# Replacements in a minibinder against a DUF6922 domain-containing protein

The target is a DUF6922 domain-containing protein from Bacteroidota.

Target sequence: MYFGDYKNFPDVTLNPKLLWEFNLSDFDYSEMRDVVVQRVIERGWPKDWYFILNKYGVEGVKLAIKNLAYLNDKDMIFVSHQFNIPITSMKCYEKKQSVNHTGTPKHFNE

Starting binder sequence: MSEEEKKEEIAILKIQFKAFKEVVADMAKDLEKMKGSPGYEEERQLLKKFYDAMKAQYERKLEEIKKQ

Structure prediction before any mutation:
Amino acid sequence: MYFGDYKNFPDVTLNPKLLWEFNLSDFDYSEMRDVVVQRVIERGWPKDWYFILNKYGVEGVKLAIKNLAYLNDKDMIFVSHQFNIPITSMKCYEKKQSVNHTGTPKHFNE
Amino acid sequence: MSEEEKKEEIAILKIQFKAFKEVVADMAKDLEKMKGSPGYEEERQLLKKFYDAMKAQYERKLEEIKKQ
Repeated sequence: MYFGDYKNFPDVTLNPKLLWEFNLSDFDYSEMRDVVVQRVIERGWPKDWYFILNKYGVEGVKLAIKNLAYLNDKDMIFVSHQFNIPITSMKCYEKKQSVNHTGTPKHFNE
Repeated sequence: MSEEEKKEEIAILKIQFKAFKEVVADMAKDLEKMKGSPGYEEERQLLKKFYDAMKAQYERKLEEIKKQ
């Protein structure tokens, strides 16, 4: 994992522009984990990556990645490789495959 | 490893590296909007370190496949 030295940067803060639509004074980072992780994947800088790894741990970040409903192709490939997550275990990949098969109903093969 | 298997591994590796270059390019584009701000130079150096490590990994993996 490339950001594996994140423990050397325990005091980094998240760029508040990643969460521009939220009131940060009452924002629950634990409840909103998947939102925060997705924003860092899509728009984050290196220190933002350090933030989520320190806040959620490697396993928390991996769980969030698996739960995301959407990532574009480059971000999906990037996080799959960097975290050694099978791309087929990611909900965003599965949802794209289901859309690609909308012309052939799944029950058709029963 | 057969030559067909090497070609397939190289093709996958190129797709992965293309994705990584695009991720770094997006980070760099957004970061340049903040040139002159506090912390810009540190983020820029971390981004360069990230890109150099990924490029080096790509080049090593490519050579390993060719030697199989």

All structures and binding outcomes here are computed predictions, not measurements.

## Phe20Arg/Glu42Lys/Phe50Tyr

In the starting binder, Phe20 on helix 1 lies against target Phe78 and His81. On helix 2, Glu42 forms a salt bridge with target Lys47, while Phe50 sits among target Tyr2, Phe3 and Phe78.

The candidate ranks far worse than the start and cannot be placed reliably on the target. Lys42 probably turns an attraction into a repulsion, while Arg20 and Tyr50 bring polar groups to aromatic surfaces, but these effects cannot be separated.

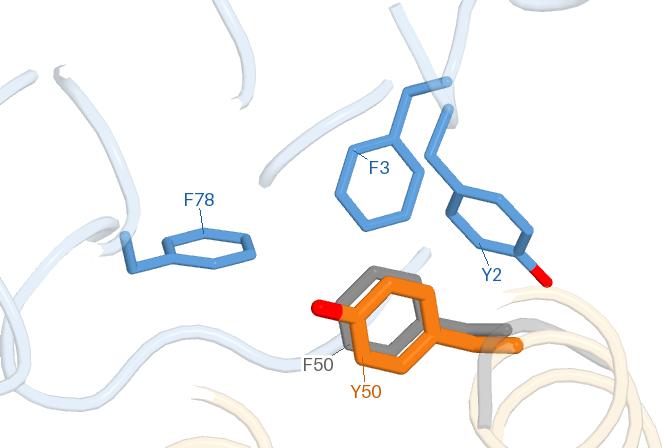
Phe50Tyr is overlaid on the earlier pose beside target Tyr2, Phe3 and Phe78, with the old side chain gray, the new one orange and target residues blue. Throughout, dashed lines are the polar contacts of just the one model drawn; a bond that most other predictions lack is treated as absent in the text.

## Ala19Ile/Glu22Lys/Ala53Met

Binder Ala19 touches target Lys74 and Ile77, Glu22 lies along the same lysine, and Ala53 on helix 2 meets target Tyr2.

Together, the replacements are predicted to impair binding severely, and no dependable binding mode emerges. Larger side chains may not fit where the alanines sat, and Lys22 would put a positive charge beside target Lys74.

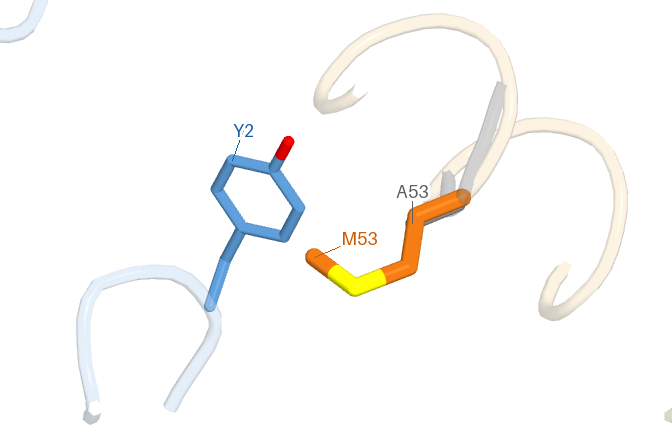
Ala53Met is superimposed on the earlier pose next to target Tyr2.

## Met54Asn

Binder Met54, on helix 2, rests against target Gln82.

With this replacement alone, the modelled interaction gets much stronger, and the candidate becomes the running best. Asn54 only grazes target Gln82, and binder Ala53 loses its contact with target Tyr2. A small amide may suit this polar neighbour better than a long hydrophobic chain, although the contacts do not explain so large a gain.

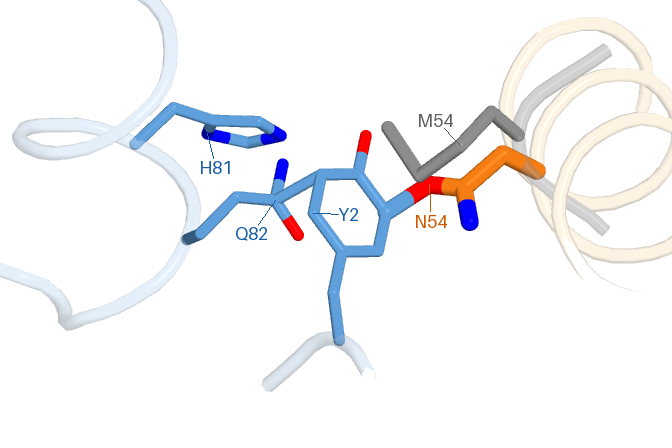
Met54Asn is shown with target Tyr2, His81 and Gln82.

## Val23Trp/Phe50Lys/Lys61Leu

Binder Val23, on helix 1, fits against target Lys74 and Phe78. Phe50 occupies the target's aromatic cluster of Tyr2, Phe3 and Phe78, and Lys61, farther along helix 2, just brushes target His81.

This candidate is predicted to bind far worse than the running best, and its position is uncertain. Tryptophan may be too bulky for the valine's space, and burying a charged lysine among aromatic rings is usually costly.

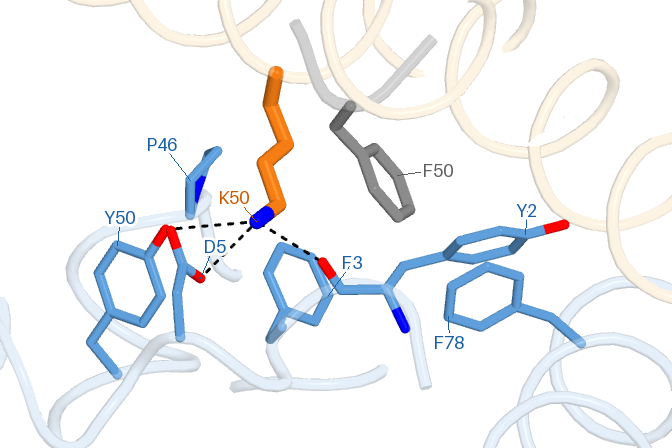
Phe50Lys appears among target residues including Tyr2, Phe3 and Phe78.

## Gln16Met/Phe20Leu/Glu43Phe

On binder helix 1, Gln16 hydrogen-bonds to target His81 and Phe20 contacts target Phe78. Glu43, on helix 2, lies against target Trp45 and Lys47 and hydrogen-bonds to that lysine's backbone.

The combination is predicted to be highly damaging, leaving no trustworthy model of the complex. A phenylalanine side chain cannot make the glutamate's hydrogen bond, and methionine is a poor substitute for glutamine's amide, so lost polar contacts are a plausible cause.

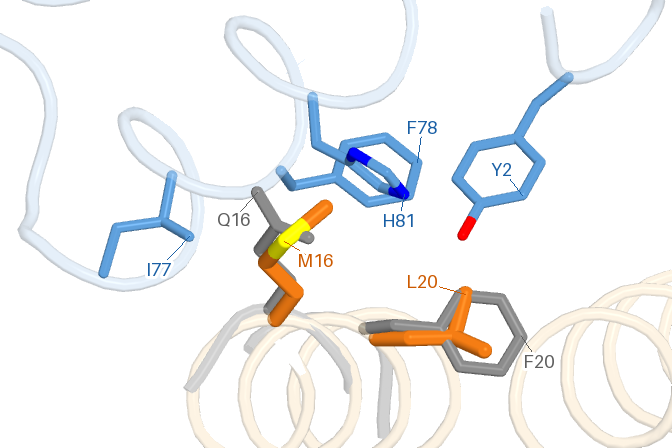
Gln16Met and Phe20Leu are overlaid on the earlier pose near target Tyr2, Ile77, Phe78 and His81.

## Glu22Arg/Leu31Glu/Glu43Tyr

Binder Glu22 touches target Lys74. Leu31 and Glu43 approach target Trp45 from different helices, with Glu43 also holding the backbone of target Lys47.

The modelled interaction gets much weaker, and the binder's placement is unresolved. Glu31 would put a charge where leucine covered the tryptophan ring, Tyr43 probably forfeits the backbone hydrogen bond, and Arg22 may repel target Lys74.

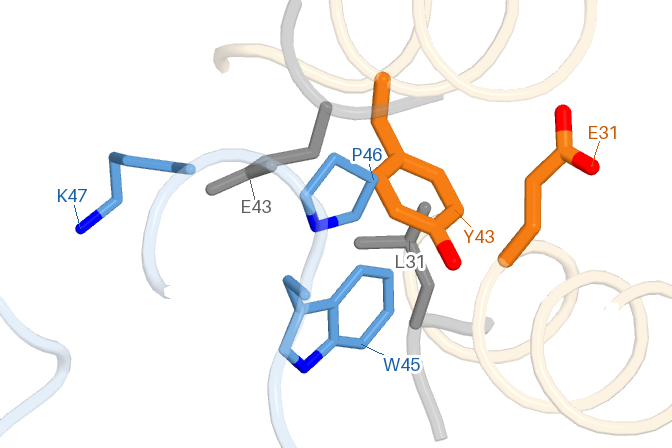
Glu43Tyr and Leu31Glu are drawn with target Trp45, Pro46 and Lys47.

## Val23Met/Phe50Ile/Asn54Ala

Binder Val23 and Phe50 both press on target Phe78, while Asn54 sits at the edge of target Gln82.

The candidate ranks far worse, with no reliable geometry to inspect. Positions 23 and 50 both stay hydrophobic, so shape may matter here as well as hydrophobicity. Removing the Asn54 amide could also contribute.

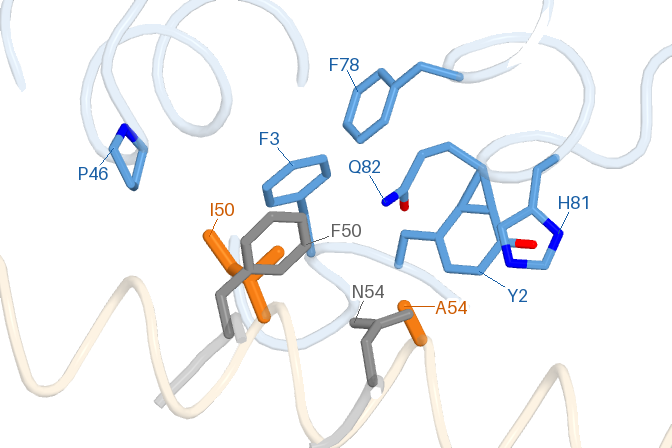
Phe50Ile and Asn54Ala are shown near target residues including Tyr2, Phe3, Phe78 and Gln82.

## Asp26Asn/Glu42Gln/Phe50Met

Binder Asp26, on helix 1, forms a salt bridge with target Lys74, as Glu42 does with target Lys47. Phe50 contacts the target's aromatic cluster.

These replacements are predicted to impair binding greatly. Asn26 scarcely reaches target Lys74, Gln42 only skims target Phe9, and Met50 keeps target Tyr2 and Phe3 but loses Phe78. The amides resemble the acids in size but lack their charge, so the missing salt bridges probably compound the reduced packing.

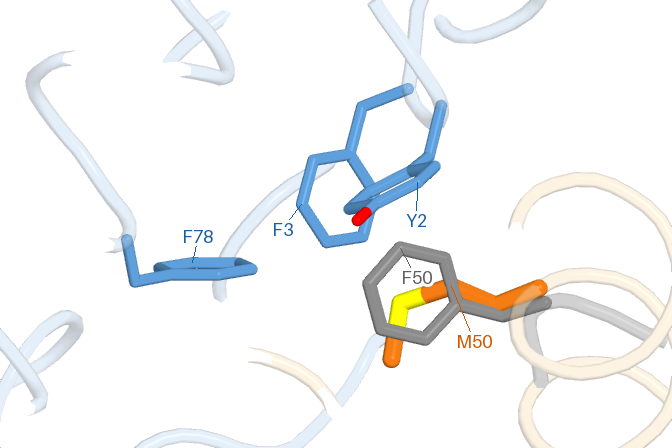
Phe50Met is seen beside target Tyr2, Phe3 and Phe78.

## Glu43Lys

Binder Glu43 rests on target Trp45 and Lys47 and accepts a hydrogen bond from the latter's backbone.

Reversing this charge is enough to make the modelled interaction far weaker. Lys43 still touches target Trp45, but the hydrogen bond disappears and the binder shifts. Binder Met27 and Leu47 move onto that tryptophan as Met34 leaves it, Glu42 loses its salt bridge, and Leu46 parts from target Tyr50. Glu43 therefore appears to hold this region in register, something a lysine, unable to accept the bond, would do poorly.

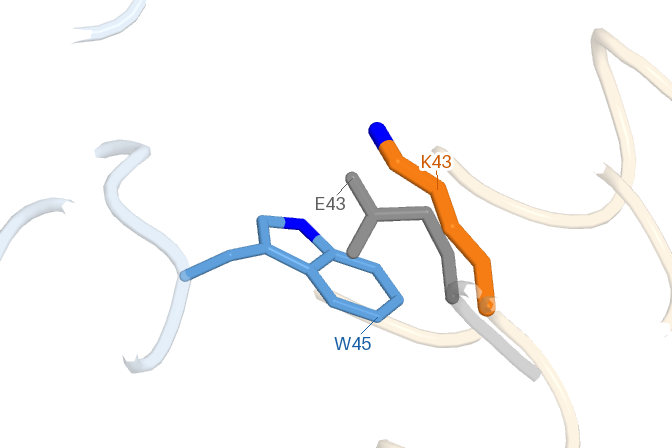
Glu43Lys is shown at target Trp45, with the old binder superimposed on the new pose.

## Gln16Lys/Gln45Arg/Ala53Lys

Binder Gln16 lies against target His81 and hydrogen-bonds to it. Gln45 and Ala53, on helix 2, have no consistent target contact in the running best.

This candidate is predicted to bind better and becomes the running best, carrying Asn54 with it. Lys16 stays against target His81 without the hydrogen bond, Arg45 and Lys53 find no lasting partner, and binder Phe20 loses target Phe78. The contacts do not account for the gain, and no single replacement can be credited.

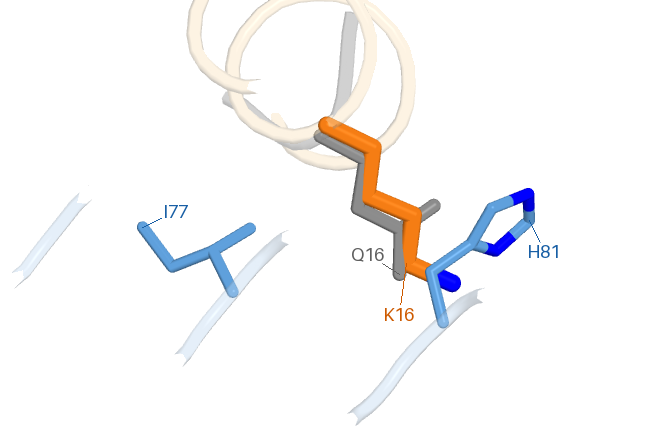
Gln16Lys is drawn beside target Ile77 and His81.

## Glu42Asn

Binder Glu42 lies along target Lys47 and pairs with its charge.

The replacement is predicted to be very damaging. Asn42 makes no persistent contact with the target, and binder Phe20, Asp30 and Leu46 lose their packing with target Tyr2, Trp45 and Lys47, respectively. New contacts from binder Phe20, Lys49 and Asn54 to target Phe78, Asp5 and Gln82 do not compensate. As the only replacement, it strongly suggests that position 42 needs glutamate's charge, its reach, or both.

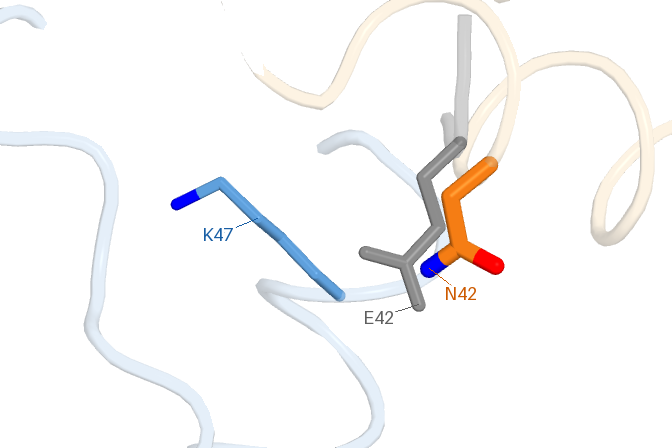
Glu42Asn appears with target Lys47.

## Glu22Asp/Asp30Leu/Asn54Trp

On binder helix 1, Glu22 touches target Lys74, and Asp30 forms a salt bridge with target Arg43 while resting on target Trp45. Asn54 now contacts target Tyr2.

The candidate ranks far worse and has no well-defined placement. Leucine cannot keep the salt bridge, and tryptophan returns bulk to a position where a smaller residue was favored over methionine. Either could matter, as could the shorter reach of Asp22.

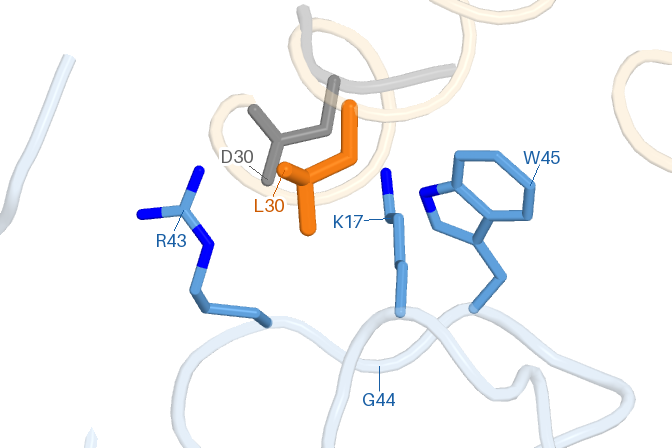
Asp30Leu is overlaid on the earlier pose near target Lys17, Arg43, Gly44 and Trp45.

## Asp26Gln/Lys29Tyr/Phe50Val

Binder Asp26 pairs with target Lys74, nearby Lys29 has no regular target partner, and Phe50 sits in the target's aromatic cluster.

The modelled interaction becomes much weaker. Gln26 only brushes target Glu42, Arg43 and Lys74, and Tyr29 stays unengaged. Val50 retains target Tyr2 and Phe3 but misses Phe78, which binder Phe20 now touches. As in the Met50 candidate, the likely costs are a lost salt bridge at position 26 and a side chain at 50 that cannot span the cluster.

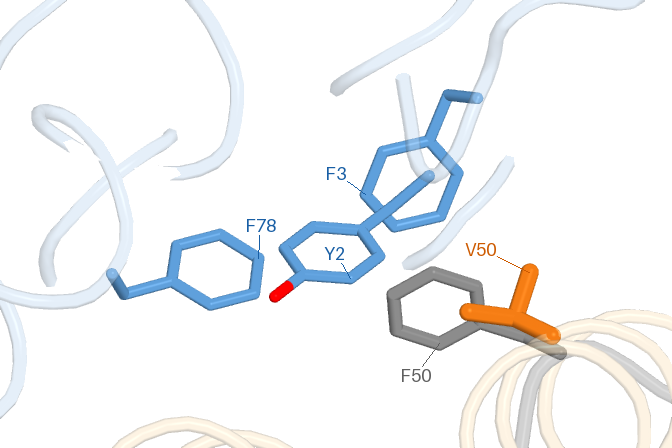
Phe50Val is shown with target Tyr2, Phe3 and Phe78.

## Val23Ile/Leu31Asp/Glu42Asp

Binder Val23 meets target Lys74 and Phe78, Leu31 covers target Trp45, and Glu42 pairs with target Lys47.

This set is predicted to impair binding sharply, and the resulting complex is too uncertain to interpret. Asp31 would put a charge against the tryptophan ring, and Asp42 may be too short for the salt bridge. The modest enlargement at position 23 cannot be judged separately.

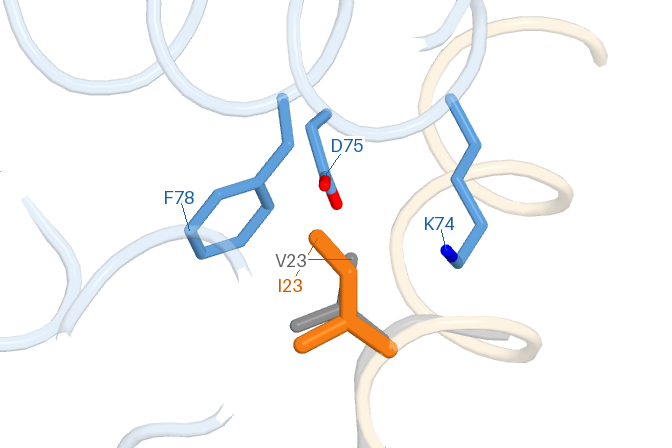
Val23Ile is drawn near target Lys74, Asp75 and Phe78.

## Phe20Tyr/Glu43Leu/Asn54Leu

Binder Phe20 and Asn54 both touch target Tyr2. Glu43 keeps its contacts with target Trp45 and Lys47, though it lies near the like charge of target Asp48.

The candidate is predicted to bind far worse, with no credible docked arrangement. Leu43 would relieve any repulsion but also remove the backbone hydrogen bond, probably a poor trade. The other replacements may add to the loss.

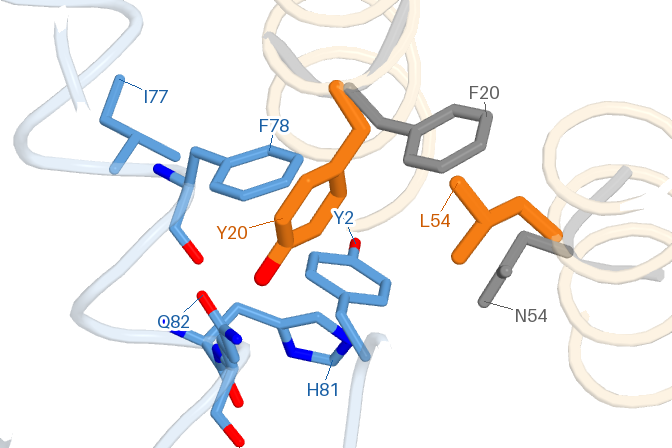
Phe20Tyr and Asn54Leu are superimposed on the earlier pose beside target Tyr2, Ile77, Phe78, His81 and Gln82.

## Val23Phe/Glu42Gly/Glu43Leu

Binder Val23 sits against target Lys74 and Phe78, while Glu42 and Glu43 hold target Lys47 by its side chain and backbone.

The replacements are predicted to be severely damaging, and the binder's position cannot be established. Losing both glutamates probably releases that lysine. Glycine may also destabilize helix 2, and Phe23 may crowd the target.

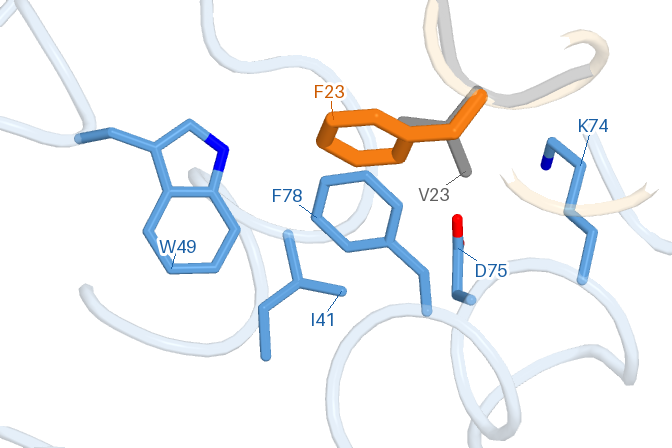
Val23Phe is overlaid on the earlier pose among target Ile41, Trp49, Lys74, Asp75 and Phe78.

## Ala11Arg/Phe20Val/Leu31Ile

On binder helix 1, Ala11 has no sustained target contact, Phe20 touches target Tyr2, and Leu31 lies on target Trp45.

The candidate ranks better and becomes the running best. Val20 contacts target Phe78, Ile31 preserves the packing on target Trp45, and Arg11 remains unengaged. Binder Ile15 gains target Ile77, Ala19 trades target Lys74 for Phe78, Lys49 pairs with target Asp5, and Asn54 leaves target Tyr2. The smaller Val20 may let helix 1 settle differently against the target, although nothing isolates its effect, and Leu20 appeared in a combination that ranked far worse.

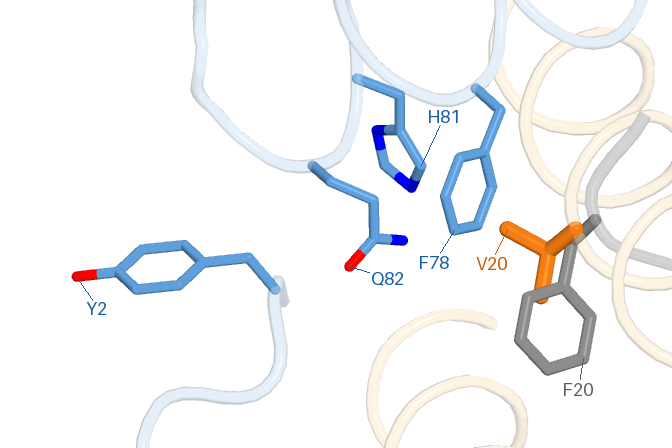
Phe20Val is shown with target Tyr2, Phe78, His81 and Gln82.

## The resulting design

The best design overall carries Ala11Arg/Gln16Lys/Phe20Val/Leu31Ile/Gln45Arg/Ala53Lys/Met54Asn. It is predicted to bind far better than the start, and its interface is modelled with confidence.

Final sequence: MSEEEKKEEIRILKIKFKAVKEVVADMAKDIEKMKGSPGYEEERRLLKKFYDKNKAQYERKLEEIKKQ

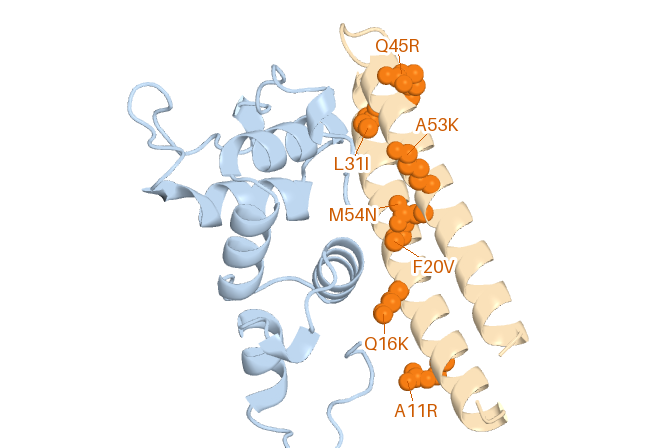
The whole final complex shows the target in pale blue and the binder in pale orange, with side chains that differ from the start as orange spheres.

## What the predictions favor

The clearest preference is for glutamate at binder positions 42 and 43, one pairing with target Lys47 and the other accepting a hydrogen bond from its backbone. A lone replacement at each was predicted to be highly damaging. Binder Asp26 and Asp30 add salt bridges to target Lys74 and Arg43, though they were only changed in combinations.

The predictions also favor closely fitted hydrophobic side chains. Binder Phe50 spans target Phe3 and Phe78, and every candidate that replaced it ranked far worse, always with other replacements present. Compact Ala19, Val20 and Val23 gather around target Phe78, while Ile31 and Met34 cover target Trp45, and Leu46 lies among target Phe9, Pro46, Lys47 and Tyr50.

At binder position 54, asparagine is strongly favored over methionine and hydrogen-bonds to target Gln82 in the final model. Lysines at 49 and 53 pair with target Asp5, and Lys16 rests on target His81, though their individual value is untested.

The predictions argue against neutralizing or reversing the interface acids and, less directly, against acids at position 31, large rings at 23, bulky hydrophobic residues at 54, and giving up phenylalanine at 50.